Designing a minibinder against a Streptomyces DUF7739 protein

The target was a DUF7739 domain-containing protein from Streptomyces. Its site was a mostly helical surface, with a nonpolar center bordered by charged residues and a loop near the N terminus.

Target sequence: MGTHVTVSHGSDFFGVDTIAVQQLRELGQYARSVLSADDHPLLTTLLDDAGQCEHTLDADQAALLAILLRRIAARRRLKKPVRDLATRLGIAAANAAADSAPWVWTIGTEGIR

Starting binder, 63 residues: SEGLSEEELIRIAEEEFRRLIEIVEEKGTVSPDYIRYLVREKLKRGSIKSVIKFIRVLIEFFQ

In the starting model, the binder's third helix lay across target Thr87, Gly90, Ile91 and Ala94, while its second helix reached target Arg88 and Phe13. All structures and outcomes here were computed, by predicting each complex and scoring its interface, and none was checked by experiment. Each step was made from, and compared with, the best design so far, called the working design.

Step 1 made V30K and V57M. Binder Val30, in a loop, had rested on target Thr87, and Val57, in the third helix, on target Ala94. The variant was inferior by the score and could not be placed reliably. A charge at 30 or a longer side chain at 57 may have fitted poorly.

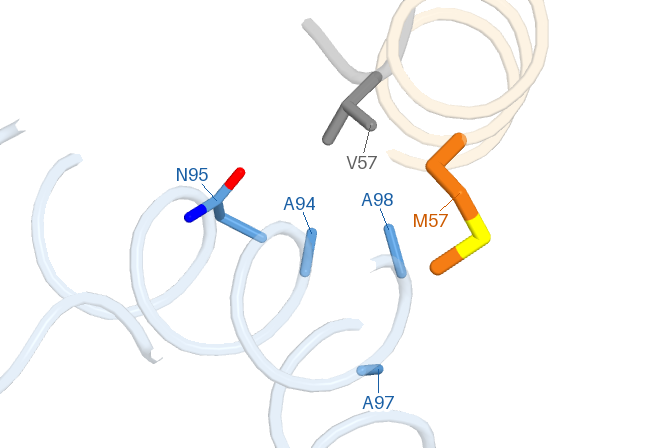
V57M near target Ala94 and Asn95, with the old side chain gray, the new one orange and target residues blue. The close-ups each come from a single predicted structure, whose polar contacts are dashed; some don't hold up in repeat predictions, and the text doesn't count them.

Step 2 combined T29K, Y34I, R45Q and F61I. The first three positions had touched target Arg83, Arg88 and Phe13, respectively, while binder Phe61 covered target Arg70, Thr87, Gly90 and Ile91. This too was inferior by the score, with no dependable binding mode. Glycine leaves room on a helix surface, which isoleucine might fill less well than a flat ring.

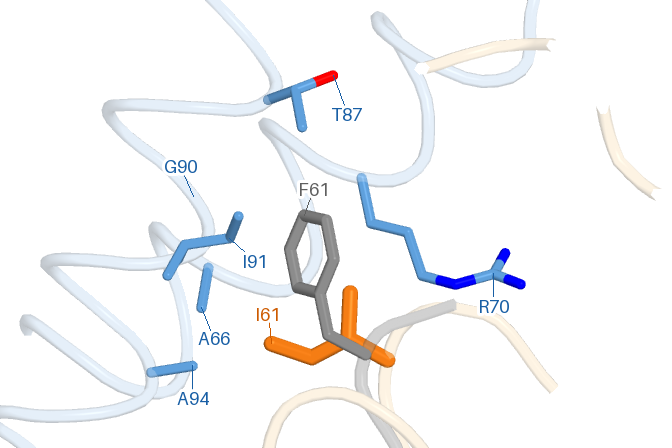
F61I laid onto the earlier pose, with target Arg70, Gly90 and Ile91.

Step 3 introduced Y34F, Y37T, G46S and L58M. Binder Tyr34, in the second helix, had leaned on target Arg88, and Leu58 on target Ile91; binder Tyr37 and Gly46 had no consistent partner. By the score the result was far superior, and all four substitutions entered the working design.

The binder shifted. Its Phe34 now lay against target Asp84, Thr87 and Arg88, its Ser46 hydrogen-bonded to target Asp12, and its Met58 stayed on target Ile91. Target Arg88 gained packing from binder Leu38 and a salt bridge from binder Glu41, while binder Val30 took over from Thr29 against target Arg83. Losing the hydroxyl may have let the ring settle as serine secured the loop, but no substitution was tested alone.

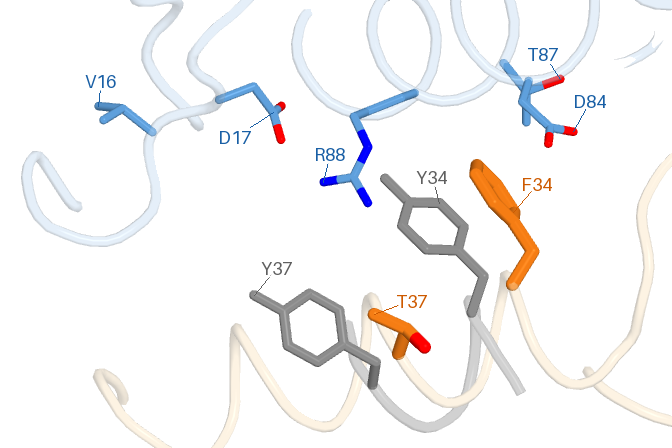
Y34F and Y37T with target Asp84, Thr87 and Arg88.

Step 4 paired V30E with F61S, replacing the valine on target Arg83 and Thr87 and the ring over target Gly90. The pair proved far inferior by the score, leaving the binder's position uncertain. Both changes put polar groups in place of nonpolar ones, probably at the expense of packing.

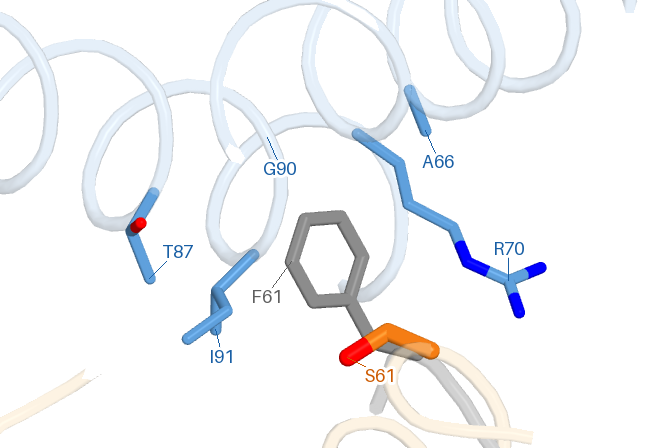
F61S laid onto the earlier pose, with target Arg70, Thr87 and Gly90.

Step 5 made F34K, E41L, R45D and F62L. Binder Phe34 and Glu41 had shared target Arg88, Arg45 had hydrogen-bonded to the backbone of target Phe14, and Phe62 had covered target Thr87 and Ile91. The design was far inferior by the score, and no trustworthy complex emerged. Removing an acid and adding a lysine beside the target arginine was plausibly unfavorable.

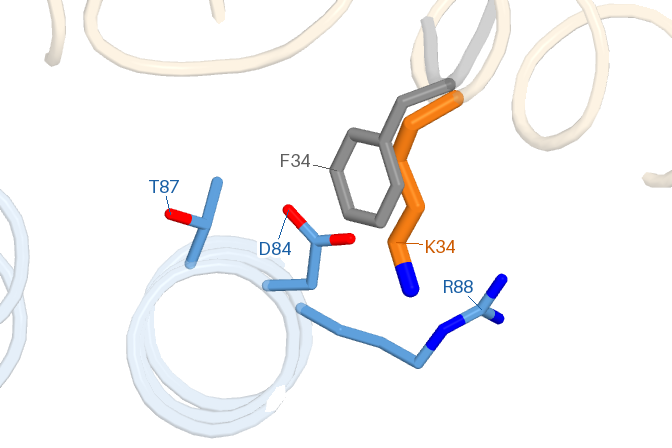
F34K laid onto the earlier pose, with target Asp84, Thr87 and Arg88.

Step 6 brought E16K, T29S, L38Y and R45K. Binder Glu16 had no regular contact, Thr29 had grazed target Ala73 and Arg83, Leu38 had met target Arg88, and Arg45 the backbone of target Phe14. By the score, this variant was inferior. Binder Tyr38 hydrogen-bonded to target His9 and lay against target Arg88 and Ile91, and the Ser29 backbone bonded to target Arg83. However, binder Lys45 only brushed target Phe13, Lys42 left target Asp12 for His9 and Asp17, and Ser46 also lost target Asp12. The losses along the target loop may have outweighed the new bonds.

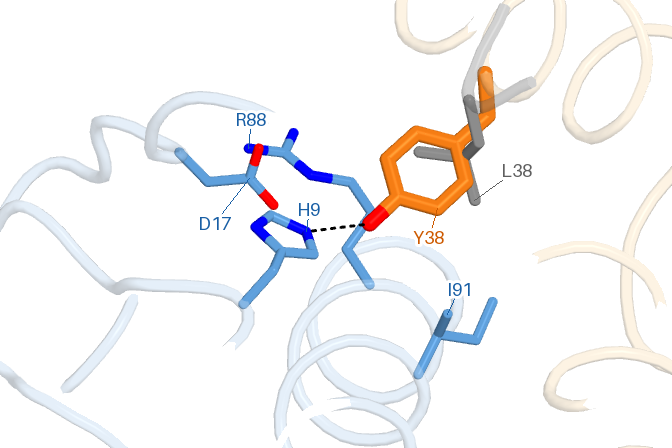
L38Y with target His9, Asp17, Arg88 and Ile91.

Step 7 joined E16K and R18E, at first-helix positions without lasting contacts, to F34Y and M58L, which restored the starting residues beside target Arg88 and Ile91. The combination was far inferior by the score. Binder Leu58 still reached target Ile91, and the Glu60 backbone gained a bond to target Arg70. But binder Tyr34 scarcely met target Arg88, and binder Leu38 and Glu41 lost it. This suggested that the hydroxyl disturbed the second helix's fit, though the other changes could have contributed.

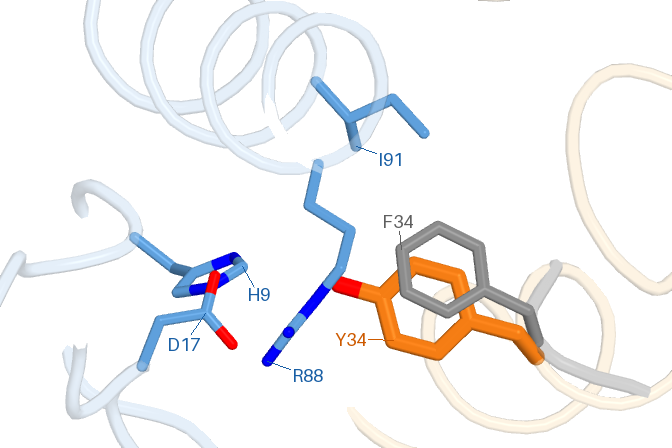
F34Y with target Asp17 and Arg88, the old binder laid onto the new pose.

Step 8 made L38S, S46Y, V57F and F61E, at positions that had engaged target Arg88, Asp12, Ala94 and the Gly90 patch, respectively. It came out far inferior by the score, without a settled placement. Burying glutamate where a ring had been was one likely cost, and crowding by the new aromatics another.

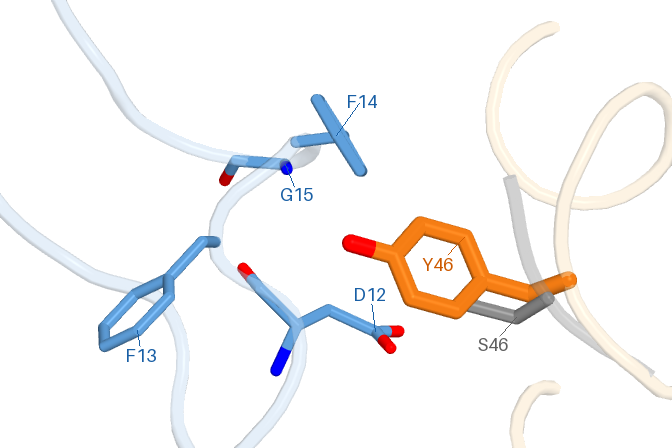
S46Y laid onto the earlier pose, with target Asp12, Phe13 and Phe14.

Step 9 combined T29W, R45F, F61T and F62A. Binder Thr29 had been near target Arg83 and Arg45 bonded to target Phe14, while both phenylalanines covered target Thr87 and Ile91. The score marked it far inferior, and its orientation was unresolved. Shrinking both rings presumably removed much of the nonpolar interface.

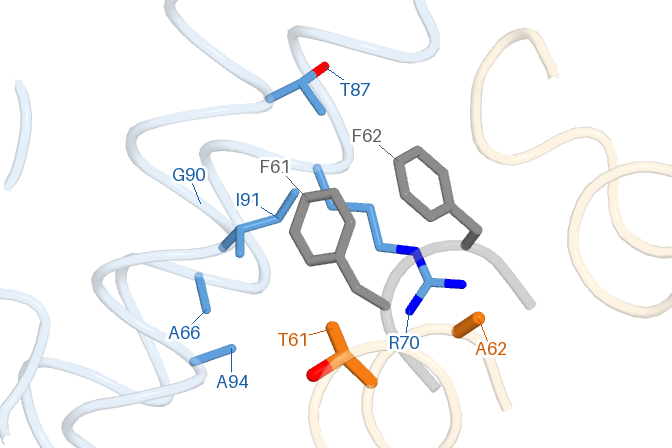
F61T and F62A with target Arg70, Thr87 and Ile91.

Step 10 introduced F34G, E41Q, K53N and F54M. The first two positions had met target Arg88; binder Lys53 had paired with target Asp99, and Phe54 had touched target Ile91 and Asn95. The outcome was far inferior by the score, with no reliable arrangement. Neutral amides cannot form those salt bridges, and glycine both removes packing and destabilizes helices, so several causes were possible.

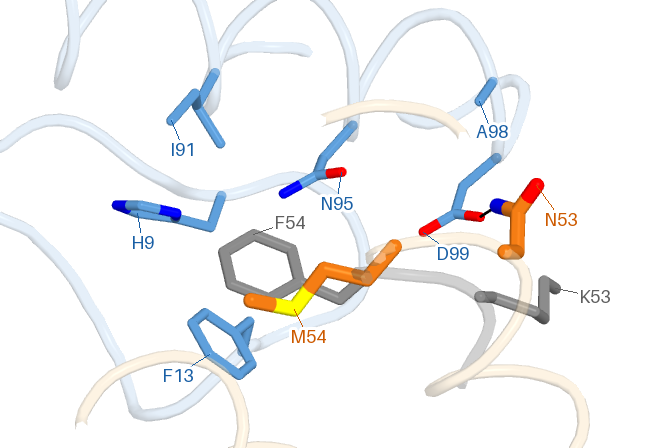
F54M and K53N with target Ile91, Asn95 and Asp99.

In step 11, V30S and V57Y replaced one valine on target Arg83 and Thr87 and another on target Ala94 and Asn95. This was far inferior by the score and gave no convincing complex. Together with step 1, it suggested that at least one of these positions preferred a compact nonpolar side chain.

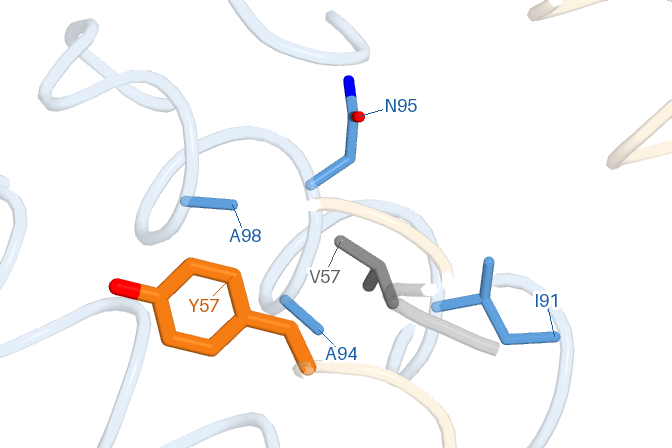
V57Y with target Ala94, Asn95 and Ala98.

Step 12 made E41D and F62Y, altering the acid paired with target Arg88 and the ring on target Thr87 and Ile91. Although conservative, the pair was far inferior by the score, and its contacts could not be assigned. Aspartate may have been too short for the salt bridge, or the hydroxyl may have lacked a partner.

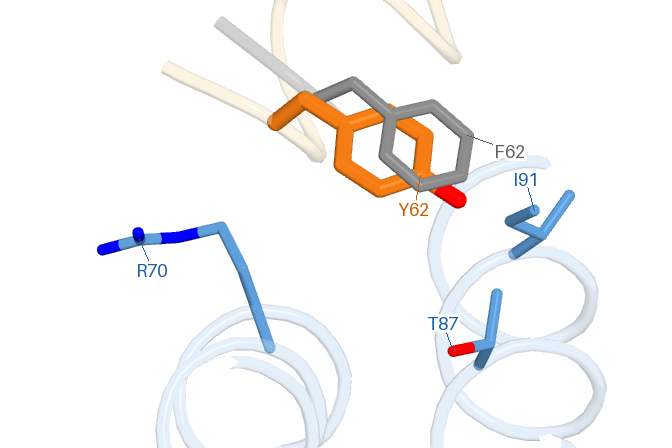
F62Y with target Arg70, Thr87 and Ile91.

Step 13 coupled R45E, at the arginine bonded to target Phe14, with F61L, at the ring over target Gly90. By the score it was far inferior, and the binder found no clear position. Target Asp12 might have repelled the new acid, or leucine might have lacked the ring's breadth.

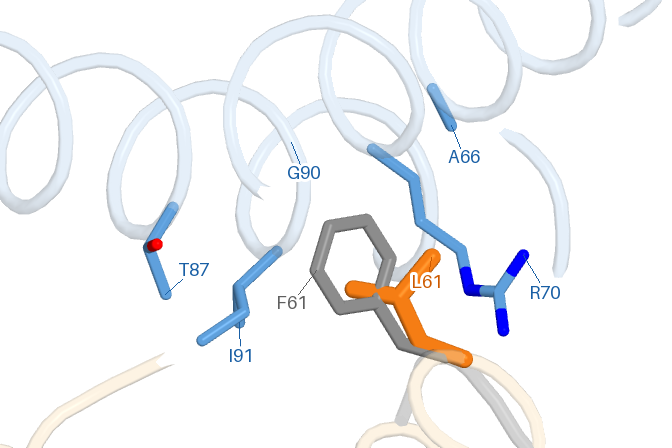
F61L with target Arg70, Gly90 and Ile91.

Step 14 made L38P and S46K, where leucine had lain against target Arg88 and serine had bonded to target Asp12. The variant was far inferior by the score. Binder Lys46 rested on target Phe13 and Phe14, but Pro38 had no stable partner, and the binder's Val30 contacts and Glu41 salt bridge disappeared. Proline may have distorted the second helix as well as removing packing.

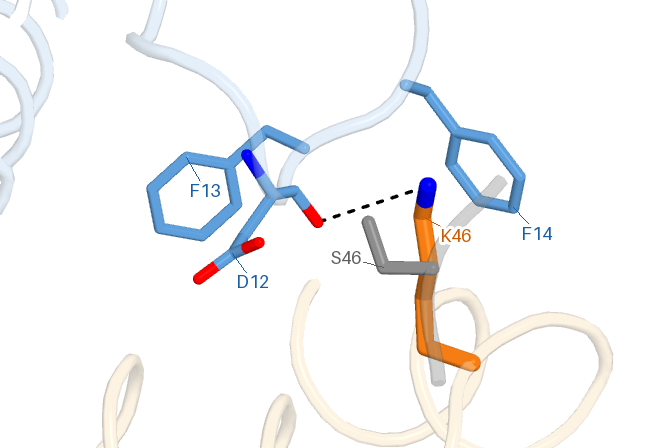
S46K with target Asp12, Phe13 and Phe14.

Step 15 paired L38A with F54I, changing the leucine on target Arg88 and the ring on target Ile91 and Asn95. It too was far inferior by the score. Binder Ala38 lost steady contact, Ile54 only skimmed target Asn95, and binder Glu41 and Ser46 lost their polar links. The larger side chains had perhaps held those links in register.

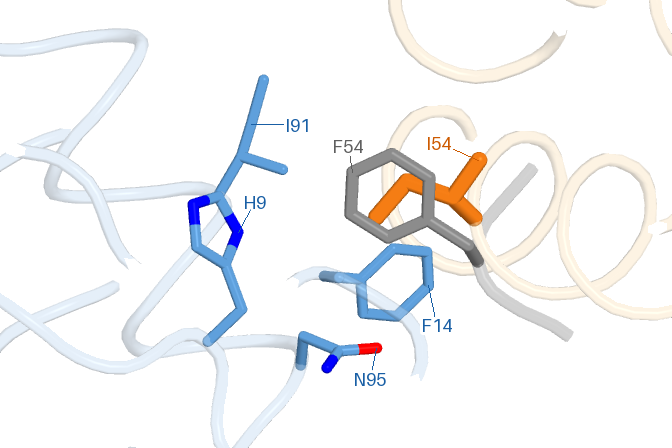
F54I with target His9, Ile91 and Asn95.

Step 16 brought L38A, V57A, M58L and F61V, at residues that had covered target Arg88, Ala94, Ile91 and Gly90, respectively. The result, far inferior by the score, had no well-defined binding mode. All four remained nonpolar, so size and shape apparently mattered too.

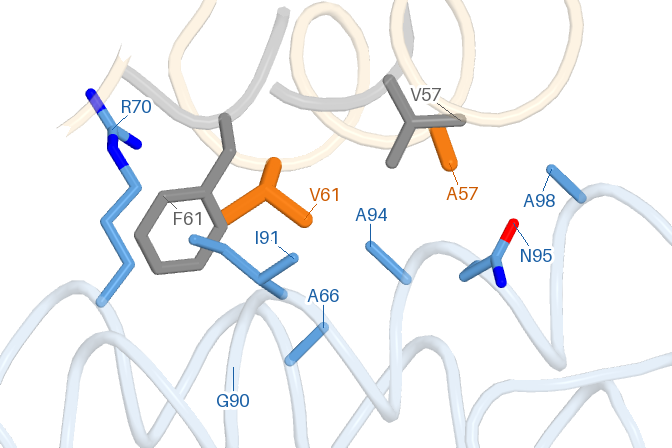
F61V and V57A with target Gly90, Ile91 and Ala94.

Step 17 made F34R and R45D, replacing the ring on target Asp84, Thr87 and Arg88 and the hydrogen-bond donor to target Phe14. By the score this was far inferior, and the modelled placement was doubtful. Each substitution could have brought like charges together, near target Arg88 and Asp12, respectively.

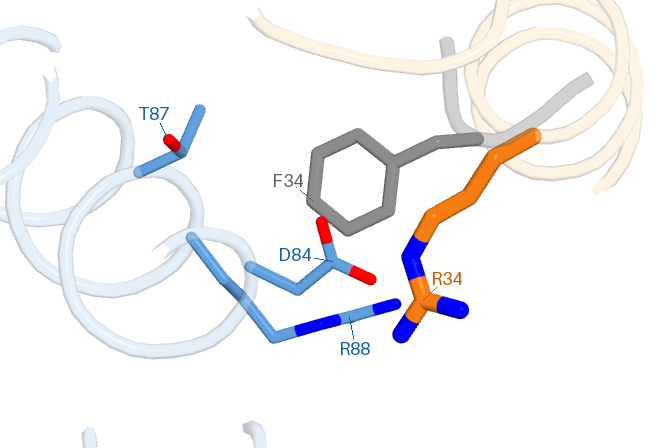
F34R laid onto the earlier pose, with target Asp84, Thr87 and Arg88.

Step 18 combined S47P and F54Y. Binder Ser47, in the loop before the third helix, had no persistent contact, and Phe54 had rested on target Ile91 and Asn95. The pair was far superior by the score and joined the working design. Binder Tyr54 lay against target His9 and Ile91, Pro47 grazed target Asp12, and Phe34 no longer touched target Arg88. Proline may have stiffened the loop while tyrosine spanned the target's loop and helix, but these modest contact changes did not fully explain the gain, and neither substitution was isolated.

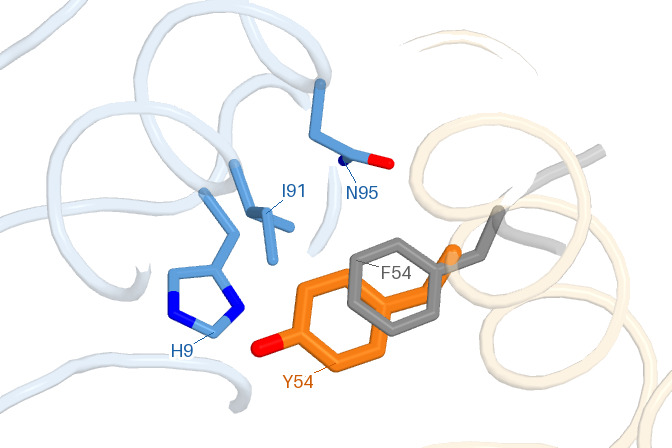
F54Y with target His9, Ile91 and Asn95.

The best design overall came from step 18 and carried Y34F, Y37T, G46S, S47P, F54Y and L58M. It was far superior to the start by the score, with a confidently predicted interface.

Final binder: SEGLSEEELIRIAEEEFRRLIEIVEEKGTVSPDFIRTLVREKLKRSPIKSVIKYIRVMIEFFQ

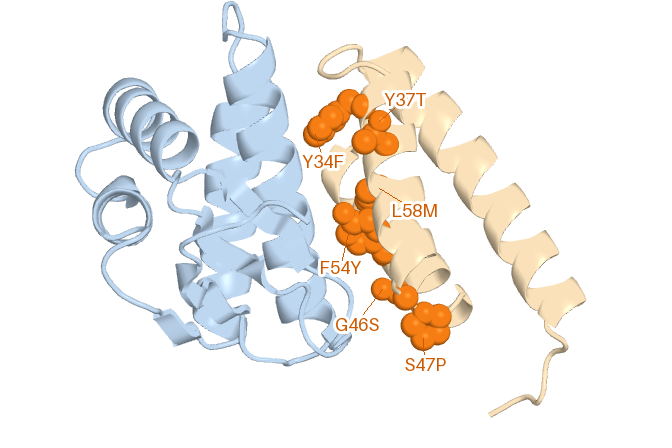
The final complex, with the target pale blue, the binder pale orange and side chains that differ from the start as orange spheres.

The predictions favored a binder that covered target Thr87, Gly90 and Ile91 with nonpolar side chains: phenylalanines at 61 and 62 and methionine at 58, flanked by compact valines at 30 and 57. They also favored phenylalanine at 34 against target Asp84 and Thr87, and tyrosine at 54 against target His9 and Ile91, accompanied by proline at 47. Around that center, binder Leu38 and Glu41 met target Arg88, binder Lys42 and Ser46 held target Asp12, binder Arg45 lay on target Phe14, and binder Lys53 paired with target Asp99.

The predictions disfavored variants that shrank the rings or replaced them with charges, enlarged position 57, put an acid at 45, or gave up the links to target Arg88 and Asp12. Because substitutions always came in groups, these preferences were better supported as a pattern than at any single position.